# An antibody against a helix-turn-helix domain

How do you grip a surface where charges sit right beside exposed backbone and greasy side chains? That was the problem posed by this bacterial HTH cro/C1-type domain-containing protein, whose site was a short loop, its flanking helices and a scattering of aspartates and lysines.

Here was the target: MSTETIGEKLRHIREEKELPLRKVAALLDIDVAILSKMERGERRITKEVVLKLADIYGYNADDLLVSFLSDKILYEIQDEDLGIEALKVAEERAKYIKANKKK

And here was the starting antibody Fv: VH: QVQLVQSGAEMKKPGASVKVSCKASGYPITDYHIHWVRQAPGQGLEWMGWINPKIDLENYAQKFQDWVTMTRDTSINTAYMELRLRSDDTAVYYCARPLSESRSLVLEDWGQGTLVTVSS VL: DIQMTQSPSFLSASVGDRVTITCRASQGIRIFVAWYQQKPGKAPKLLIYAASKLQRGVPSRFGGSGSGTEFTLTISSLQPEDFATYYCQQDKYSYLTFGPGTKVEIK

Modelled complex:
């Protein structure tokens, strides 16, 4: 559902493919403990790691990037009382900018 | 410039295996996944799976899991699909390369197809 | 697994007609649909990806739209070379699912 973090989503994809943590960590050339922390949301995942995992899992990279960007946005606004209202304004501004590029 | 050239048509009996080759030119095969898609006569397209040639990792459609093997030989820039044949496996078999490294599930470049006919 | 359906299965049309083909996914797949054209004896040709993005070299009379579970391919003015079978395909996950196809015939 839409509340899962990018790390949790990547974990579910890995588990669905029945790939052990150790094998994926080796493919990324990182420590197993670091990958475990990334999947649990205890360590930040970079865009580079997201894209490498998309390639390893053969998963739609654009779908994963949406989740990655969503997590970054939520991190920025999570403690702001006006955070949701700011998101509404940002969405409208993005639509306006996109519409003017088509002209 | 990018081209996928497949091996020629095959006629086989049930219980035999077929190994179809897909030679890539214009790029190193390790840069992209290779997908295999088949089409029975008069029927639609059926995805069989992909191989990631860089790391030799495969993902097969469940229907084919125990029947298909996808491999590659990076030294000759070639991917392979081997299938243990049953009587209903007559089809054209295609290899395909995705649109980009990051859009590995949208198929841009296709081989010419290999007809495999299974008859008793 | 995600199932894809298409309607109609067959469509008879004249040169110059506007043609619309519909594709449905069994669950939401955002915009992650591609469309292919296939002529007899030929490999499929990619027309559209990400629901609405036109592949390079594809004529502008082809257009795509939709999100979620419903998607359309539109040909604004059918040309003789457009008589073919059209397939939609989901690409949201780590596997592909094709629709059953829509054959567009001249009549």

Every structure and binding change you will hear about was calculated by a model, and none was measured. Numbering runs sequentially along each chain. Antibody residues are labelled heavy or light, and all others belong to the target. Each design was made from the best so far, which I call the template.

## The light-chain loops

We began with light R30G and light Y93F. The arginine had paired with target D63 while lying near K9, and the tyrosine had rested on Y59, its backbone hydrogen-bonded to N60. It seemed from the prediction that this variant bound less strongly than the template. Glycine made no lasting contact and phenylalanine kept only Y59, although heavy S102 gained a backbone bond to A61. Neither mutation could be blamed individually.

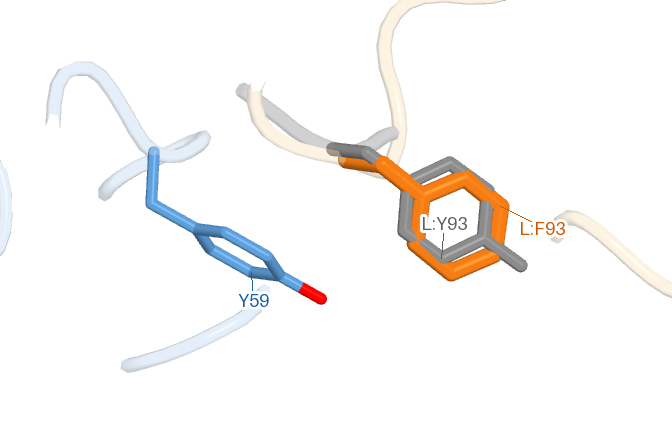
Light Y93F beside target Y59, with the old side chain gray, the new one orange and the target blue. The close-ups each come from a single predicted structure, whose polar contacts are dashed; a bond that most other predictions lack is treated as absent in the text.

Light S94K replaced a serine that lay against target Y59. This variant would presumably bind far more weakly, the model said. It could not be placed reliably, so I can only suggest that a long cation was unwelcome near target K17.

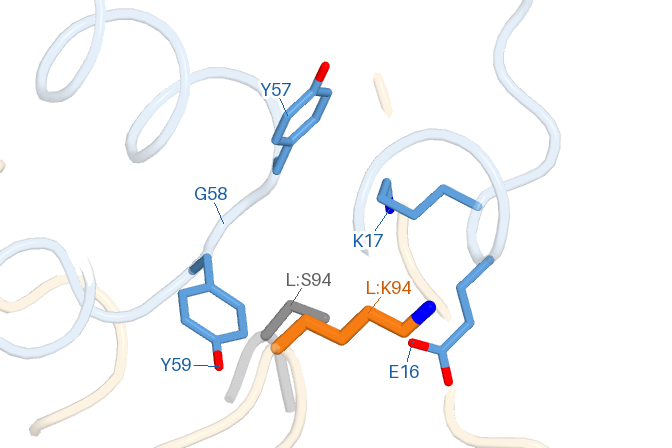
Light S94K with target E16, K17, Y57, G58 and Y59.

Light D91G changed a residue whose backbone hydrogen-bonded to target N60. The predicted verdict was an improvement, and this became the template. Glycine kept the bond, while heavy E101 now sat near D55. Perhaps shedding an acid suited a surface carrying D62 and D63, or glycine let the loop relax.

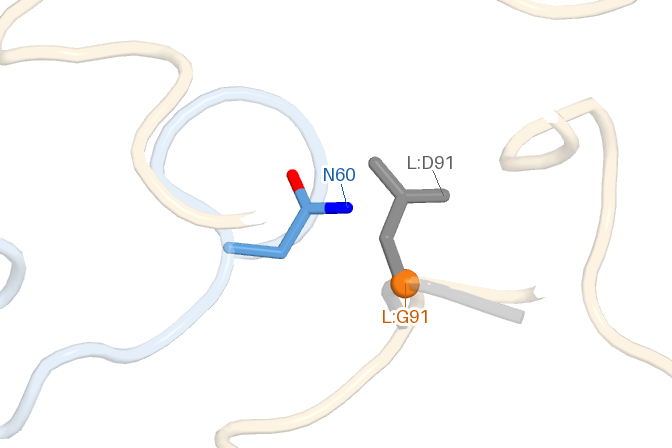
Light D91G with target N60.

## Target D55 and the neighbouring loop

Heavy E101S removed that glutamate from beside target D55. The variant seemed, in the model, to bind about as strongly as the template. Serine only grazed D55, and heavy H33 lost a hydrogen bond to it, possibly cancelling any relief from repulsion. The template stayed.

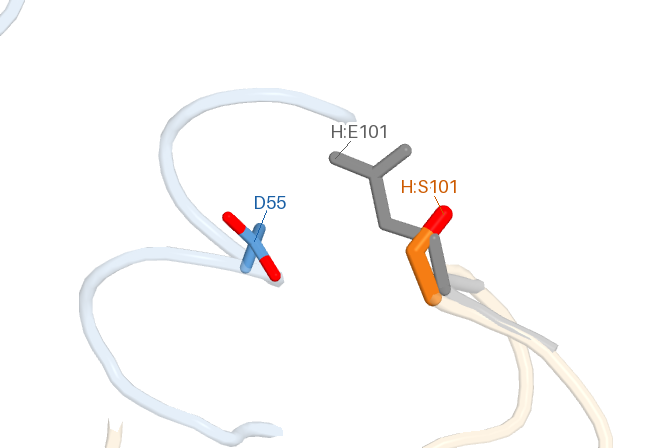
Heavy E101S with target D55.

Next came heavy W50L with light F32R. The tryptophan had covered target Y57 and G58, and the phenylalanine N60, D62 and D63. Far weaker binding was expected, and no trustworthy complex emerged. Both broad rings may have been supporting the interface, but we could not separate them.

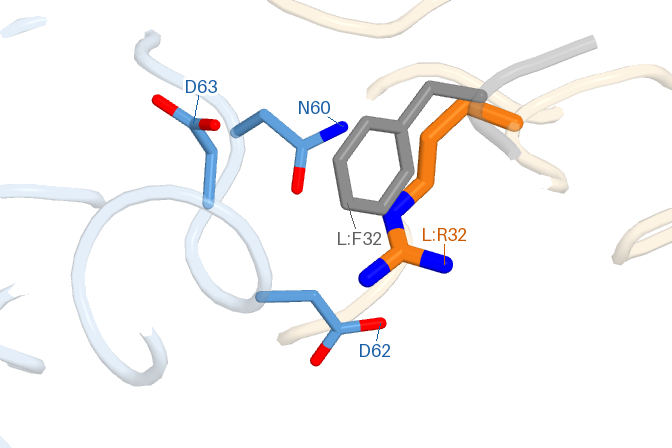
Light F32R with target N60, D62 and D63.

Light Y93P altered the residue that lay on target Y59 and bonded to N60's backbone. In summary, it was a large predicted setback. Proline merely brushed the loop, and light K92 lost its salt bridge to D63. Proline has no amide hydrogen and constrains the chain, which probably spoiled the backbone pairing.

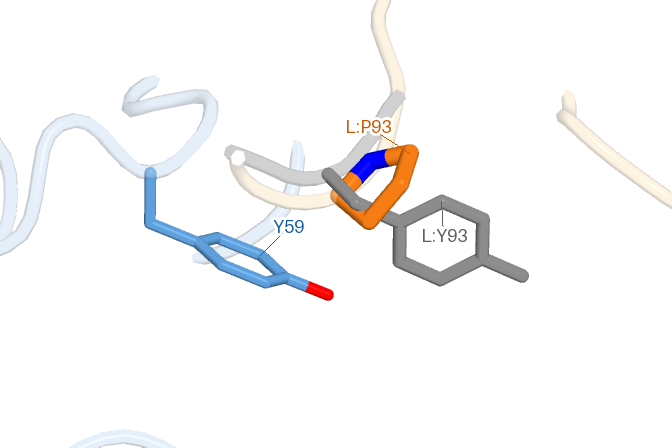
Light Y93P with target Y59.

## Around the rim

Light R30F exchanged the arginine paired with target D63 for a ring. Computed binding appeared on par with the template, which we kept. Phenylalanine found no stable partner, so the salt bridge was apparently dispensable, perhaps because light K92 also served D63.

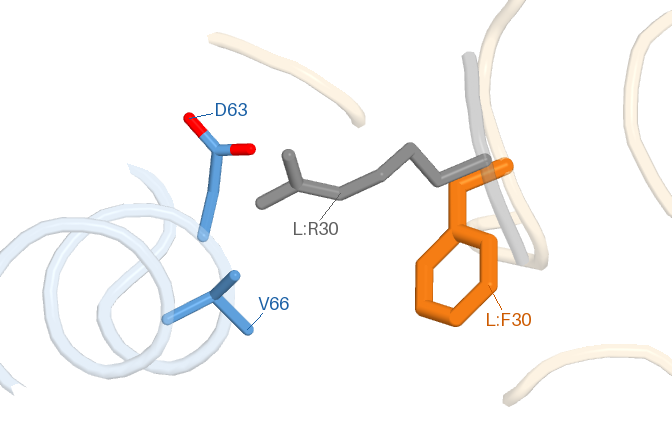
Light R30F with target D63 and V66.

Light R30Y and light S94Y put tyrosines in place of the arginine at target D63 and the serine at Y59. The pair would presumably bind more weakly, by the prediction. Light Y30 made no lasting contact, while light Y94 kept Y59 and hydrogen-bonded to E16, and heavy W50 reached K17. Those extra contacts did not explain the decline.

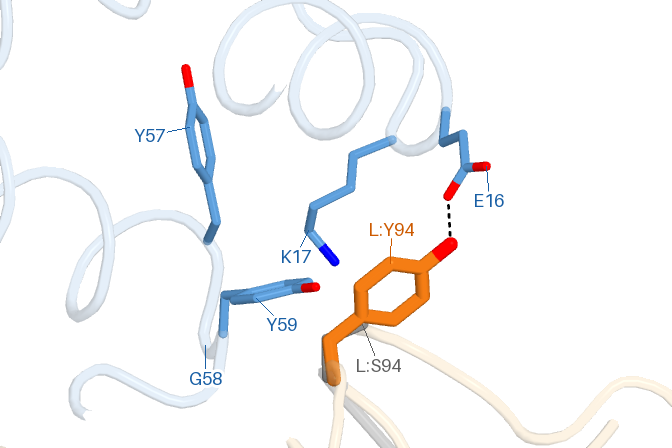
Light S94Y with target E16, K17, Y57, G58 and Y59.

Heavy I55V shortened a side chain touching target L27 and I56. The modelled result was neutral, and we did not keep it. Valine held L27, but both it and heavy L57 lost I56, suggesting some slack in this hydrophobic patch.

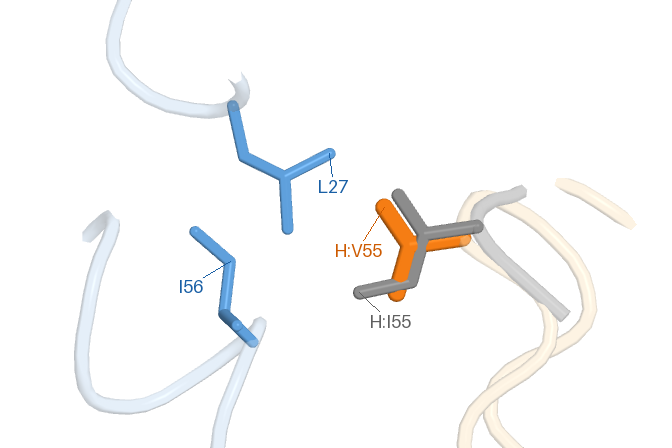
Heavy I55V with target L27 and I56.

## The charges at target D62 and K17

Heavy S102R replaced a serine that just skimmed target A61. It seemed that predicted binding was stronger, and we had a new template. The arginine formed a salt bridge with D62, already the partner of heavy R103. Its reach and charge likely suited that acidic spot.

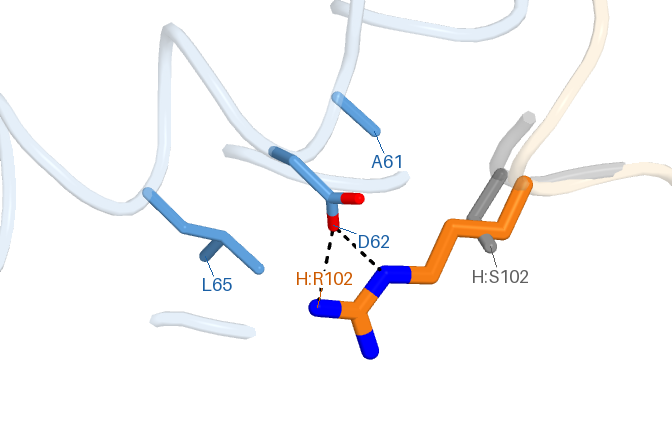
Heavy S102R with target A61, D62 and L65.

Light S94Y then came alone, again replacing the serine against target Y59. Weaker binding was expected. Tyrosine touched both K17 and Y59, yet its bulk may have been awkward there, which could also account for the earlier double tyrosine result.

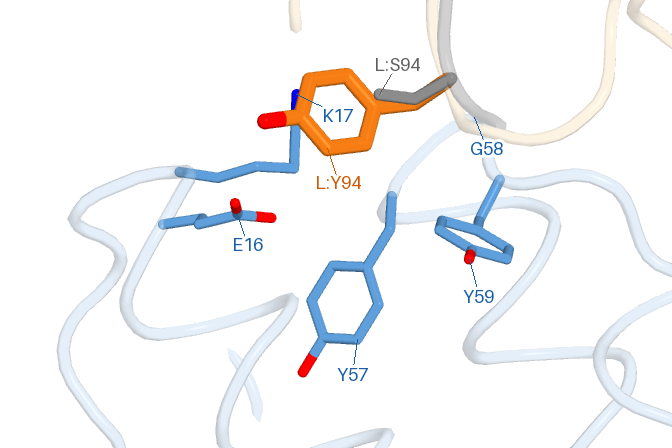
Light S94Y with target E16, K17, Y57, G58 and Y59.

Light S94D put an acid at that same contact with target Y59. The predicted verdict was no real change, so serine stayed. Aspartate kept Y59 and paired with K17, and heavy N52 gained a bond to I56's backbone. The cost of stripping water from the charges may have offset those gains.

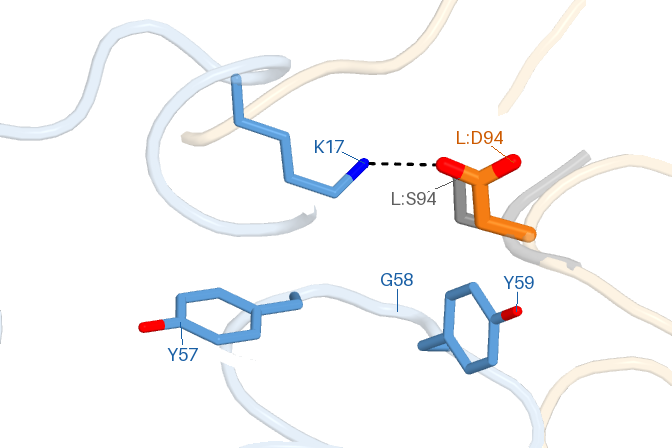
Light S94D with target K17, Y57, G58 and Y59.

Heavy N59K and heavy R102I changed an asparagine grazing target K17 and the arginine paired with D62. The model suggested weaker binding than the template. Lysine still hardly met K17, and isoleucine only brushed L51 and A61. The lost salt bridge was a plausible cause, though the lysine may have contributed.

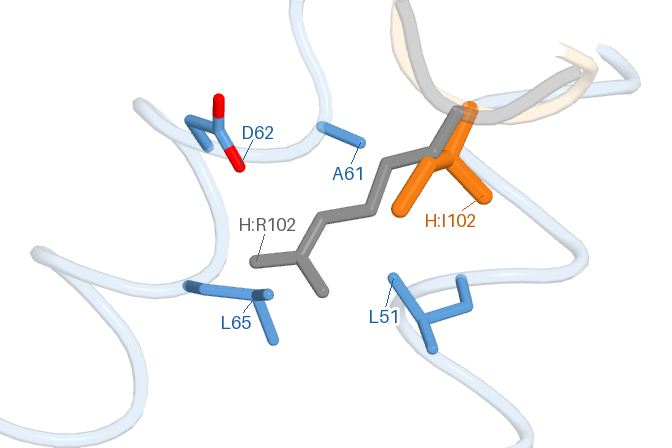
Heavy R102I with target L51, A61, D62 and L65.

Light S94H brought an imidazole to the serine's place against target Y59. This variant would presumably bind less well in the model's terms. Histidine kept Y59, while light R30 came near K9. Again, the position seemed to prefer something small.

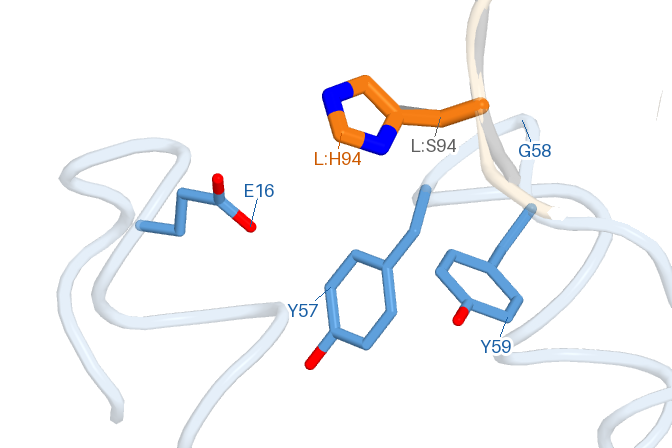
Light S94H with target E16, Y57, G58 and Y59.

## Target Y59, N60 and their surroundings

Light F32N and light Y93F changed the ring over target N60, D62 and D63 and the tyrosine on Y59. Together they were a predicted setback. Light F93 kept Y59 and the backbone bond, but asparagine offered only a hydrogen bond to N60, and heavy N52 lost its bond to D55's backbone. I suspected the missing ring, though it was not tested alone.

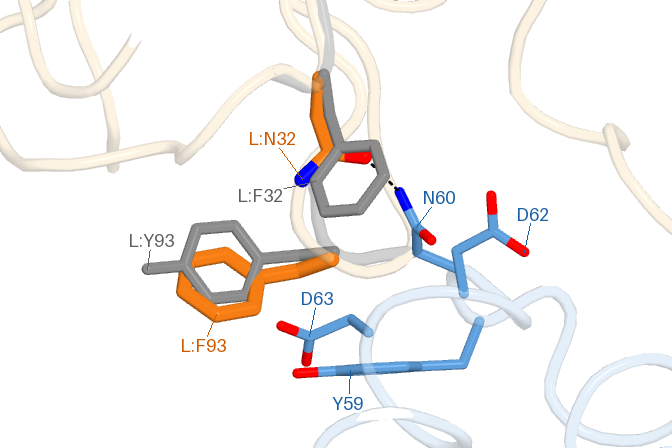
Light Y93F and light F32N with target Y59, N60, D62 and D63.

Heavy E101V and light S94V replaced the glutamate near target D55 and the serine against Y59. Computed binding appeared far weaker. The valines lay against those same partners, so contacts explained little. Burying D55 beside a greasy group, or branching at light 94, might have been costly.

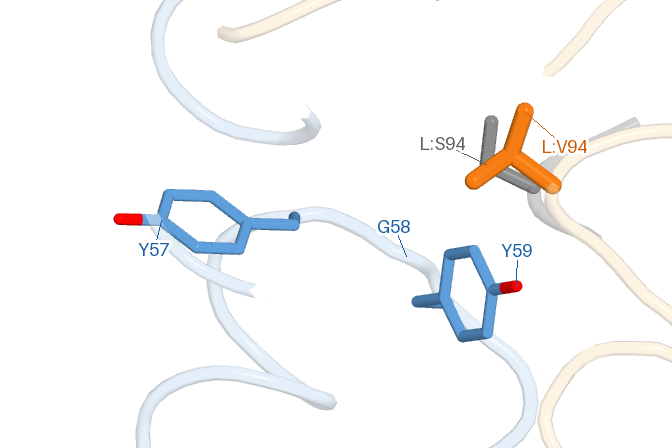
Light S94V with target Y57, G58 and Y59.

Light F32Y and light Y93L revisited the ring over target N60, D62 and D63 and the tyrosine on Y59. Binding was expected to match the template, which remained. Both residues preserved their contacts, including the backbone bond, and heavy K54 gained a salt bridge to D55. Apparently leucine could do the tyrosine's job here.

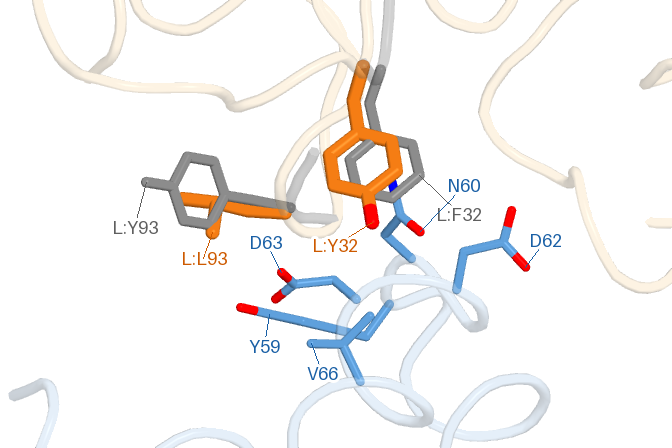
Light F32Y and light Y93L with target Y59, N60, D62, D63 and V66.

Heavy E108L came with light Y93F. The glutamate had no regular target contact, while the tyrosine lay on Y59 and bonded to N60's backbone. The predicted verdict was an improvement, and both were kept. Leucine stayed clear of the target and phenylalanine preserved the tyrosine's contacts, so the interface showed no obvious cause. Losing a negative charge may have helped, but neither mutation was isolated.

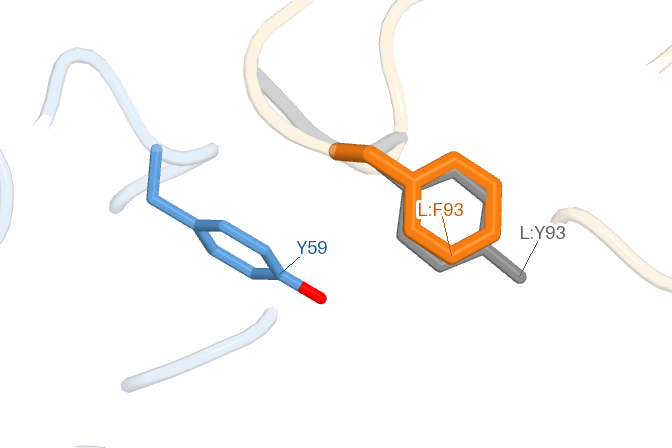
Light Y93F with target Y59.

## The interface as a whole

That design was the best overall, carrying light D91G, heavy S102R, heavy E108L and light Y93F. Its predicted binding was far better than the start's, with moderate confidence in the modelled interface.

Here was its sequence: VH: QVQLVQSGAEMKKPGASVKVSCKASGYPITDYHIHWVRQAPGQGLEWMGWINPKIDLENYAQKFQDWVTMTRDTSINTAYMELRLRSDDTAVYYCARPLSERRSLVLLDWGQGTLVTVSS VL: DIQMTQSPSFLSASVGDRVTITCRASQGIRIFVAWYQQKPGKAPKLLIYAASKLQRGVPSRFGGSGSGTEFTLTISSLQPEDFATYYCQQGKFSYLTFGPGTKVEIK

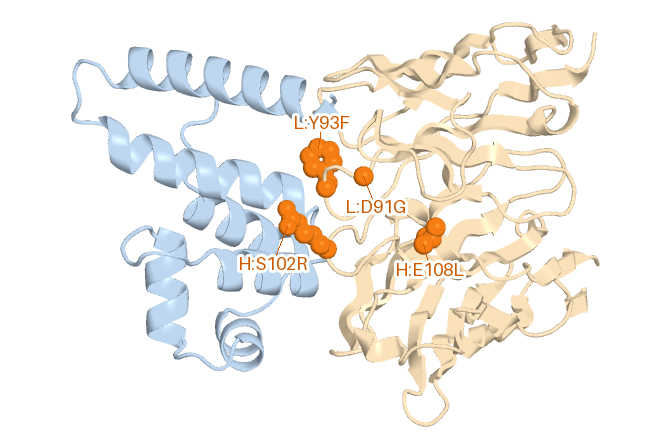
The final complex, with the target pale blue, the binder pale orange and side chains differing from the start as orange spheres.

So what did this target want? The predictions favored a close grip on its loop, with backbone bonds to N60 from light G91 and light 93, a hydrophobic side chain at light 93 against Y59, and aromatic rings at heavy 50 and light 32. Heavy H33 and heavy N52 supplied hydrogen bonds to D55, and aliphatic residues at heavy 55, 57 and 105 covered nearby surface. They favored cations facing the acidic helix, with heavy R102 and heavy R103 at D62 and light K92 at D63, while light R30 was replaceable.

At light 94, they favored something small and polar, serine or aspartate. They argued against lysine or rings there, against proline at light 93 and, less certainly, against valines at heavy 101 and light 94 together or giving up the rings at heavy 50 and light 32.